# Designing a minibinder for an AbiEii/AbiGii toxin family protein

The target is a nucleotidyl transferase of the AbiEii/AbiGii toxin family, from Bacillota.

Target sequence: MESVLSEKLHTILVRAENNSRSKDYYDIYTILNKQLEKIDFEDLKVAVSLTFRYRQTVISKERAVEIINLIKLDEAIRDRWDRYQKKNPYAKGINFELVIETIYKLINEVM

Starting binder sequence: NSQEEYGVTTEAAFRYFPRMFKKAIARLVDAIENGASKKTIEKARSDLEYLIAIYEDFLRSLQ

Predicted complex (target, then binder):
């Protein structure tokens, strides 16, 4: 679980506005909001650090927040999310603002 | 410890890896024992190989 979250966070930050995978946003949201008690945050911090080191990615917390700000305002990502919700009834009621807030909290906890 | 990048200590990593290897090995063994599809078994093996690669990179960082 922690390794899955670390890979999805890495993908979101590296691809930024070019990430066309709405499922990445859904998975981060659901794991952190519906399975929170199953997450070891000490292990999550380690997983994020090891993943970013292995992939040679250097992104500060400040830069990560700036990237999420850009994603929040990106119309193409928002349009893909809206279509994803239409195709996937289990994602109804998860508006994109809730997903964005979840990612900000994750960044603050692990970066 | 004067210039740690990414905020992880060596001690934390050494606690992390045994737990993750145990989980990855158990997933592979369970898939084989339960007669899972070849694709499922390959995924479990690939996940273990990826964890090994991350561990080897961590060891190299210790010099």
């Amino acid at each position: 679980m922690e390794s899955v979250l670390s890979e999805k966070l890495h993908t979101i930050l590296v691809r930024a506005e070019n990430n066309s995978r709405s499922k990445d946003y859904y998975d981060i949201y659901t794991i952190l909001n519906k399975q929170l008690e199953k997450i070891d945050f000490e292990d999550l911090k380690v997983a994020v650090s090891l993943t970013f080191r292995y992939r040679q990615t250097v992104i500060s917390k400040e830069r990560a927040v700036e990237i999420i700000n850009l994603i929040k305002l990106d119309e193409a990502i928002r349009d893909r999310w809206d279509r994803y919700q239409k195709k996937n009834p289990y994602a109804k009621g998860i508006n994109f603002e809730l997903v964005i807030e979840t990612i900000y909290k994750l960044i603050n906890e692990v970066m | 410890n004067s210039q740690e990048e990414y905020g992880v200590t060596t001690e934390a990593a050494f606690r992390y890896f045994p737990r993750m290897f145990k989980k990855a090995i158990a997933r592979l063994v369970d898939a084989i024992e339960n007669g899972a599809s070849k694709k499922t078994i390959e995924k479990a093996r690939s996940d273990l190989e990826y964890l090994i690669a991350i561990y080897e990179d961590f060891l190299r960082s210790l010099q």

All structures and binding outcomes described here come from computational prediction, not from experiment.

## Helix contacts with target Asp43 and Leu50

Arg19, in the binder's first helix, forms a salt bridge with target Asp43. What happens when Arg19Glu reverses its charge?

Result: The mutant is predicted to bind more weakly than the starting design, which remains the incumbent, or best design so far. Glu19 has no stable contact with the target, probably because one carboxylate cannot pair with another.

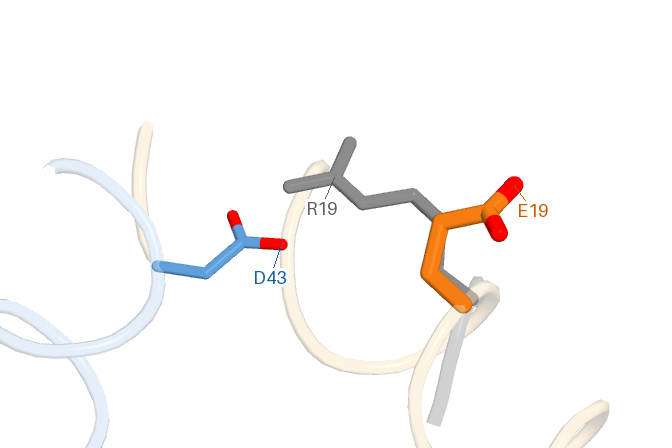
Arg19Glu beside target Asp43, with the old side chain in gray, the new one in orange and the target's residues in blue. Throughout, dashed lines are the polar contacts of just the one model drawn; the text counts only contacts that most of the models share.

Phe58, in the binder's second helix, rests against target Leu50. What does Phe58Ala do?

Result: It is computed to be strongly unfavorable and is discarded. Alanine only grazes the leucine, so removing the ring likely leaves a gap in the hydrophobic packing.

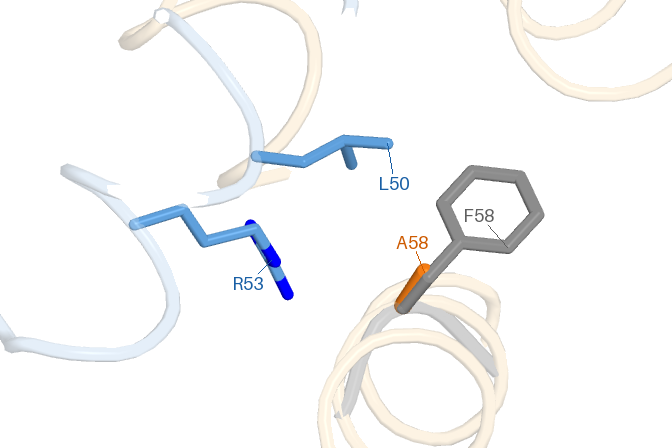
Phe58Ala with target Leu50 and Arg53.

Binder Ile54, also in the second helix, contacts target Leu50 and Tyr54. How does Ile54Val, one carbon smaller, compare?

Result: It ranks lower, so isoleucine stays. Valine still meets target Tyr54 but loses Leu50, suggesting that the extra carbon is needed to span both.

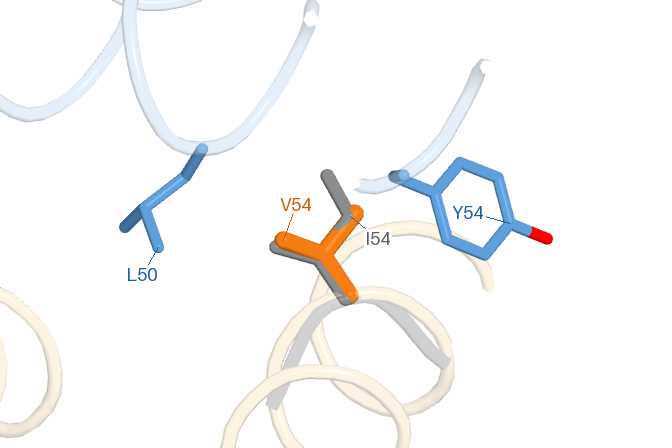
Ile54Val with target Leu50 and Tyr54.

## The N-terminal loop and the first helix

Glu5, in the binder's N-terminal loop, has no lasting contact with the target. What follows when Glu5Gln removes its charge?

Result: The mutant is predicted to bind much more tightly and becomes the incumbent, so Gln5 is carried forward. The backbone of Gln5 hydrogen-bonds to target Ser49, and the residue also bonds to the backbone of target Thr57.

Binder Tyr6 shifts as well. It gives up its own backbone bond to Ser49 and its packing against target Arg53 and Val58, gaining contacts with target Val48 and Met111 and a hydrogen bond to the backbone of Ile59. Unlike a carboxylate, an amide side chain can donate hydrogen bonds, which may let the loop settle into this arrangement.

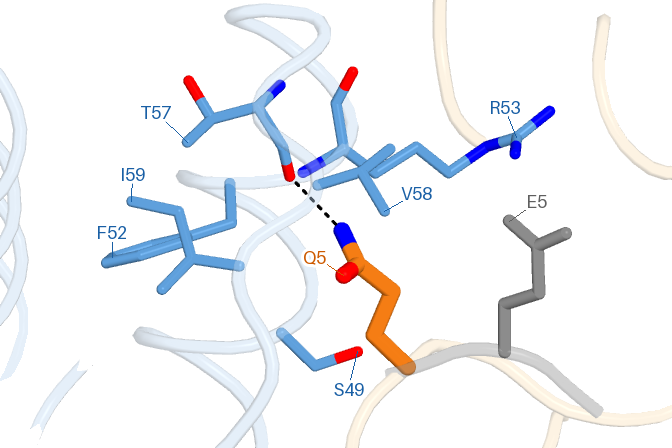
Glu5Gln with target Ser49, Phe52, Arg53, Thr57, Val58 and Ile59.

Binder Arg19 still pairs with target Asp43 in this incumbent. How does Arg19Asp fare?

Result: It underperforms badly in silico and is dropped. No reliable bound structure emerges, so the new contacts cannot be read. Losing the positive partner for Asp43 is a plausible cause.

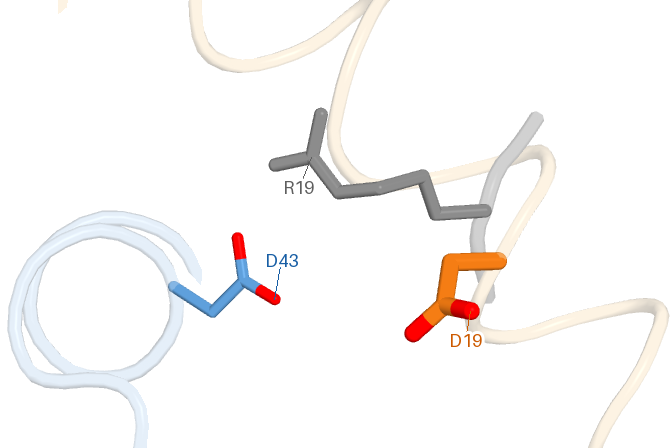
Arg19Asp with target Asp43.

Ala13, in the binder's first helix, only brushes target Val46. What is the effect of the bulkier Ala13Val?

Result: The substitution is predicted to be harmful and is not kept. Valine packs against target Val46 and Leu50, but its neighbors rearrange. Binder Tyr16 trades target Asp43 and Ala47 for Glu42, binder Tyr6 loses target Ser49, and binder Arg19 gains packing on target Asp43 and a salt bridge to Asp40. The added bulk may push the helix out of its preferred position.

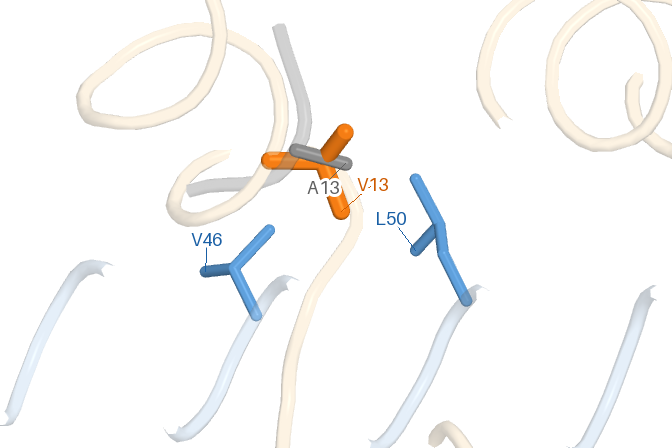
Ala13Val with target Val46 and Leu50.

Binder Met20, farther along that helix, makes only glancing contact with target Asp43. What comes of Met20Asn?

Result: The mutant ranks far lower, and methionine stays. Asparagine is just as marginal a partner for Asp43, so the local contact does not explain the drop. Elsewhere, binder Tyr50 gains packing on target Arg55, while binder Gln5, Tyr6 and Val8 lose target Thr57, Val48 and Lys45, respectively. Methionine may support the binder's own fold.

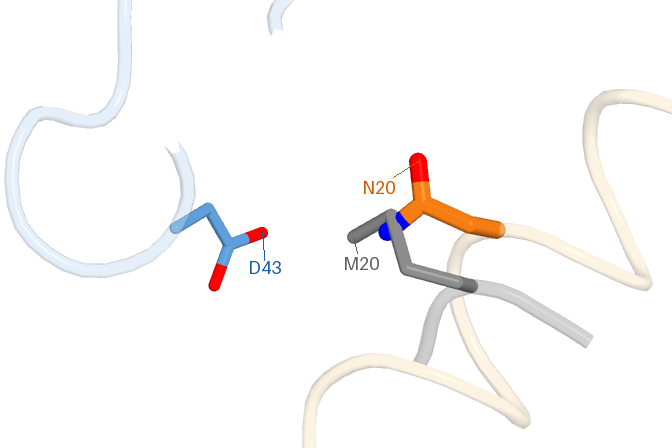
Met20Asn with target Asp43.

## Around target Arg53 and Asp43

Asp57, in the binder's second helix, forms a salt bridge with target Arg53 and lies against target Tyr54. What does the neutral Asp57Asn do?

Result: It is predicted to be harmless but no improvement, so the incumbent stands. Asparagine keeps the Tyr54 contact, while the salt bridge disappears and binder Ser61 loses touch with Arg53. This ion pair appears to contribute little.

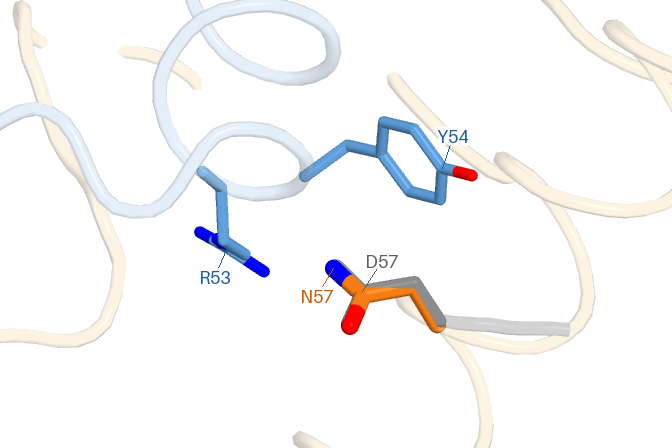
Asp57Asn with target Arg53 and Tyr54.

Glu4, in the binder's loop, holds no steady contact with the target. What happens when Glu4Asp shortens it?

Result: The substitution is computed to be highly unfavorable and is rejected. Asp4 does form a salt bridge with target Arg53. However, binder Gln5 loses its bonds to target Ser49 and Thr57, and binder Tyr6 leaves target Val48 for its earlier contacts with Ser49, Arg53 and Val58. The new ion pair seems to come at the expense of a better loop arrangement.

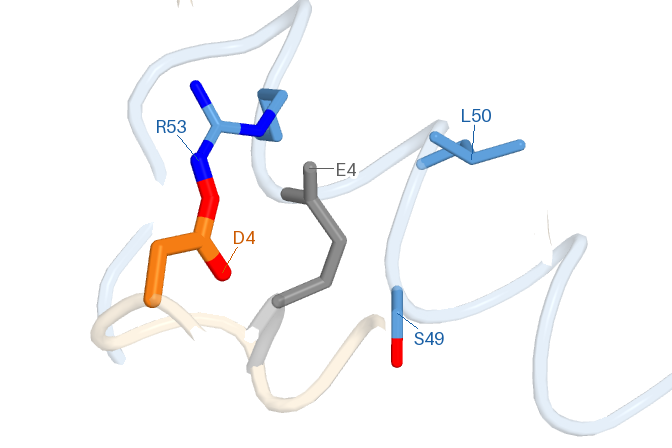
Glu4Asp with target Ser49, Leu50 and Arg53.

What if Arg19Gly removes the binder side chain that pairs with target Asp43?

Result: Predicted binding is much weaker, and Arg19 is retained. Glycine makes no stable target contact, and the loop falls back as it does with Glu4Asp. Since glycine brings no negative charge, repulsion cannot be the whole story at this position. The missing salt bridge is common to the replacements, and glycine may also loosen the helix.

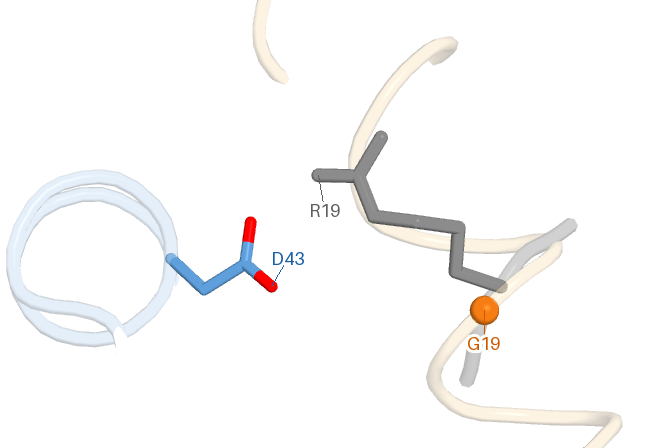
Arg19Gly with target Asp43.

Binder Asp57 pairs with target Arg53 and touches target Tyr54. How does an aromatic ring, Asp57Phe, perform there?

Result: The mutant ranks about level with the incumbent and is not adopted. Phenylalanine packs against both target residues, though the salt bridge and the contact of binder Ser61 with Arg53 are gone. Aspartate, asparagine and phenylalanine all reach Tyr54, and the position seems largely indifferent to their chemistry.

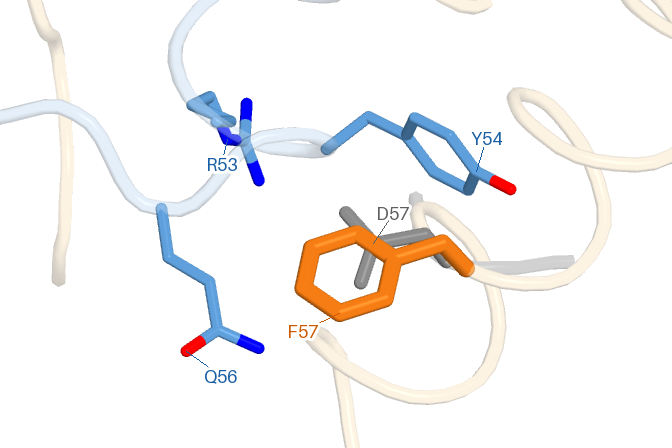
Asp57Phe with target Arg53, Tyr54 and Gln56.

## The N-terminal loop along the target

Binder Tyr6 lies against target Val48, Ser49, Phe52 and Met111 and hydrogen-bonds to the backbone of target Ile59. What does Tyr6Glu do?

Result: It underperforms in silico and is set aside. Glu6 keeps no lasting target contact, and binder Gln5 also loses its bonds to target Ser49 and Thr57. A charged side chain is probably a poor match for this mostly nonpolar patch, where the ring seems to anchor the loop.

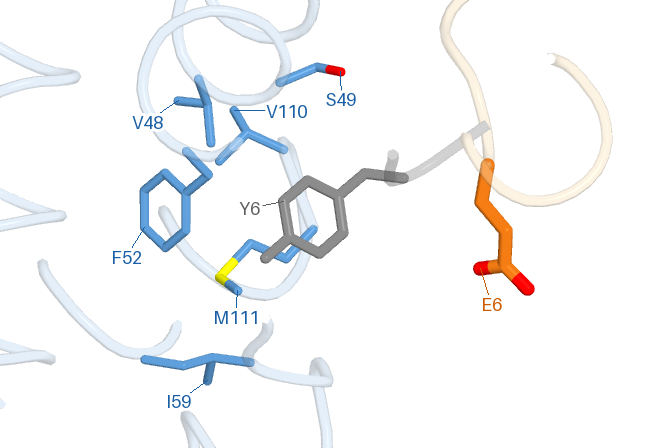
Tyr6Glu with target Val48, Ser49, Phe52, Ile59, Val110 and Met111.

Binder Val8, in the same loop, touches target Lys45, Val46 and Ser49. What is the effect of trimming it with Val8Ala?

Result: Predicted binding is essentially unchanged, and the incumbent keeps valine. Alanine retains only Val46, which suggests that the Lys45 and Ser49 contacts add little.

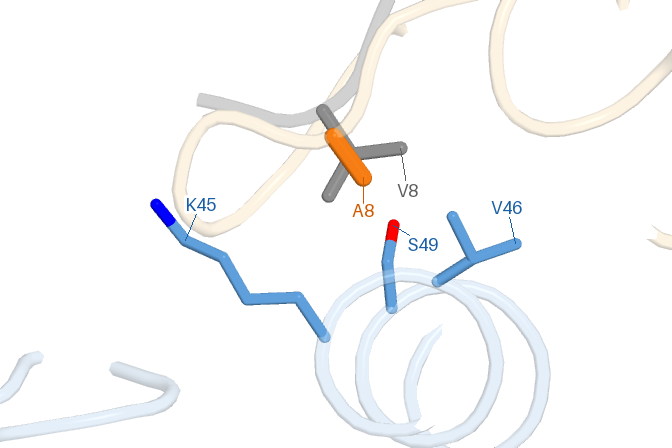
Val8Ala with target Lys45, Val46 and Ser49.

Binder Glu4 still has no stable partner on the target. How does the hydrophobic Glu4Leu compare?

Result: The substitution is predicted to be helpful, and the mutant, with both Leu4 and Gln5, becomes the incumbent. Leucine packs against target Arg53, whose long side chain offers nonpolar surface as well as charge. Binder Gln5 adds packing on target Val58 and a hydrogen bond to the backbone of target Ile59. Leucine thus appears to engage Arg53 while reinforcing the loop arrangement that aspartate disrupts.

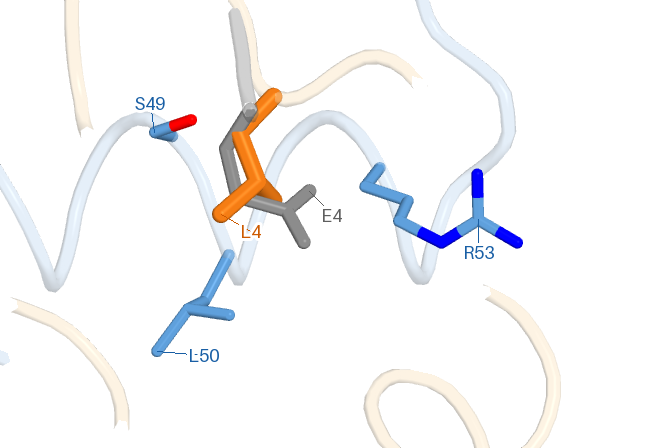
Glu4Leu with target Ser49, Leu50 and Arg53.

## The binder's two helices

Binder Ile54 spans target Leu50 and Tyr54. What happens with Ile54Gly, which leaves no side chain?

Result: The mutant ranks far below the incumbent and is discarded. Glycine has no steady hold on either residue, and binder Tyr50 loses its hydrogen bond to target Arg55. The likely causes are a gap in the packing and a more flexible helix.

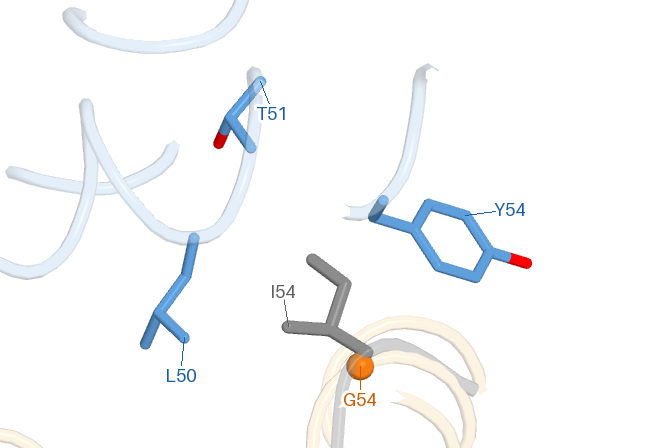
Ile54Gly with target Leu50, Thr51 and Tyr54.

What about Ile54Phe, which enlarges the same binder residue against target Leu50 and Tyr54?

Result: It is predicted to bind much more weakly, so isoleucine stays. The ring keeps both contacts and adds target Thr51, but binder Gln5 loses its packing on target Val58 and its bond to Ile59. The ring may be too large to fit without shifting the binder. Together with valine and glycine, this points to a narrow size preference.

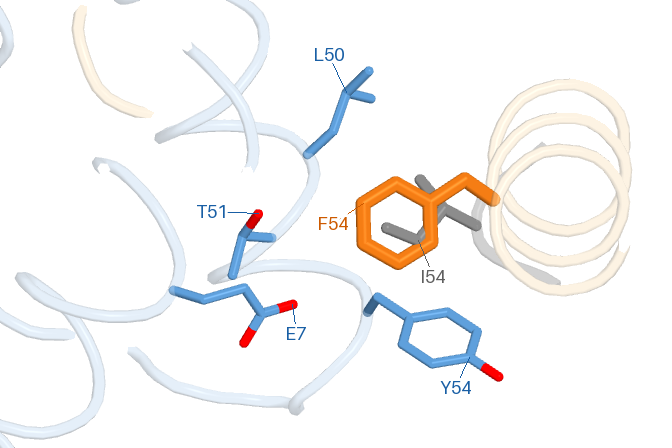
Ile54Phe with target Glu7, Leu50, Thr51 and Tyr54.

Arg15, in the binder's first helix, forms a salt bridge with target Glu42. How does Arg15Lys, with the same charge, fare?

Result: The substitution is computed to be unfavorable and is not kept. Lysine makes no persistent target contact. Charge alone seems insufficient, and arginine's longer reach and broad guanidinium group probably hold the pair together.

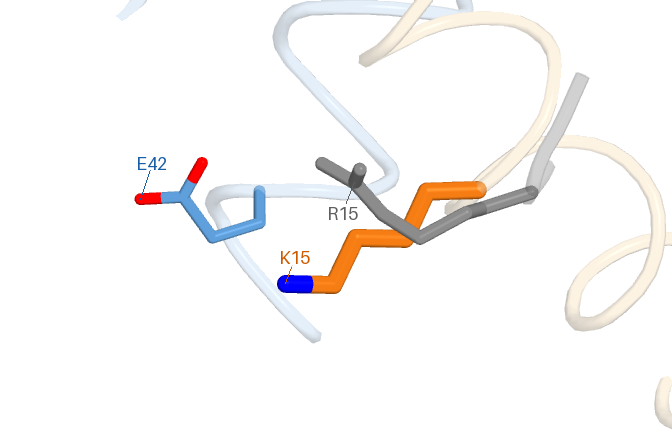
Arg15Lys with target Glu42.

Binder Phe17, in the same helix, sits against target Leu50. What does Phe17Ser do?

Result: The mutant ranks much lower and is dropped. The prediction yields no dependable binding arrangement, so individual contacts cannot be assessed. A small polar residue presumably cannot cover Leu50 as the ring does, and it may also weaken the binder's core.

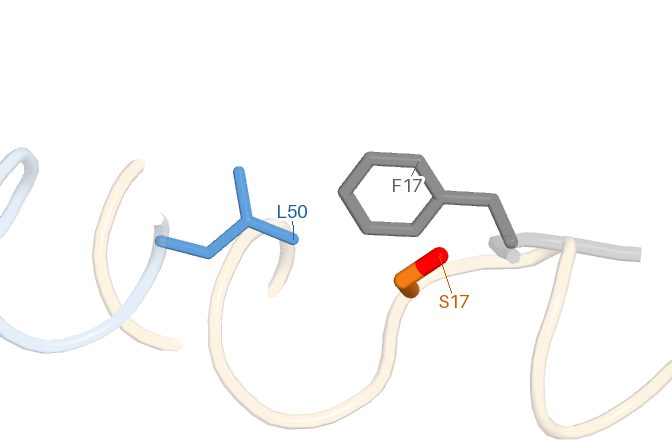
Phe17Ser with target Leu50.

Binder Phe58 also covers target Leu50. How does the flexible, still hydrophobic Phe58Met compare?

Result: It underperforms the incumbent in silico, and phenylalanine is retained. Methionine still contacts Leu50, but binder Gln5 loses target Val58 and Ile59, and binder Ser61 loses target Arg53. Given the large predicted penalty for alanine, the site seems to need hydrophobic bulk, with a rigid ring perhaps positioning the binder better than a flexible chain.

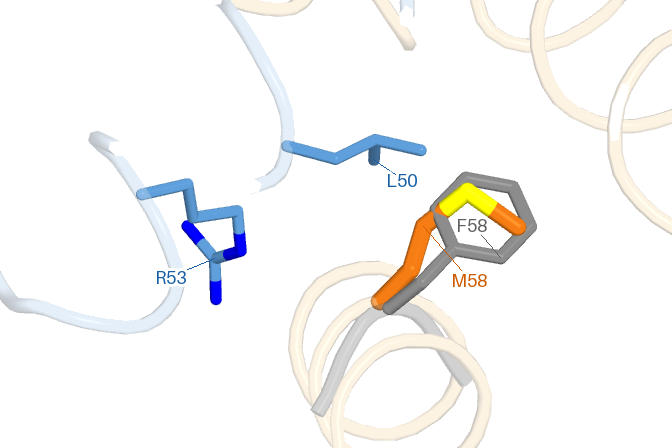
Phe58Met with target Leu50 and Arg53.

## What this target wants from a binder

The best design overall carries Glu4Leu/Glu5Gln. It is predicted to bind much more tightly than the starting design, and its interface is modelled with confidence.

Final binder sequence: NSQLQYGVTTEAAFRYFPRMFKKAIARLVDAIENGASKKTIEKARSDLEYLIAIYEDFLRSLQ

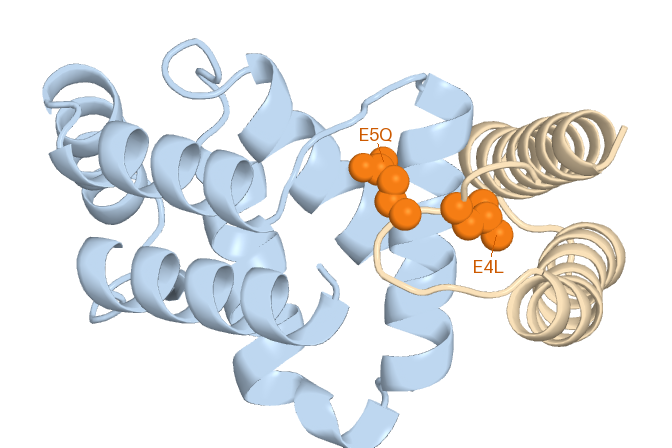
The whole final complex, with the target in pale blue, the binder in pale orange and the side chains that differ from the start as orange spheres.

In the binder's loop, the predictions favor uncharged residues at positions 4 to 6: leucine against target Arg53, glutamine hydrogen-bonding to target Ser49, Thr57 and Ile59, and tyrosine on the patch formed by target Val48, Phe52 and Met111. Acidic side chains fare worse at each of these positions, even when one forms a salt bridge.

Around target Leu50 and Tyr54, the predictions favor closely fitted hydrophobic residues: phenylalanine at binder positions 17 and 58, and isoleucine at 54, where both smaller and larger replacements rank lower. Binder Tyr16 and Tyr50 also line the interface, though neither is tested by substitution. For target Glu42 and Asp43, the preferred partners are arginines at binder positions 15 and 19.

Binder positions 8 and 57 tolerate the substitutions tried, whereas Ala13 and Met20 are better left alone despite their faint contacts. Above all, the predictions argue against adding a local contact at the cost of the surrounding fit, as Ala13Val, Glu4Asp and Ile54Phe each appear to do.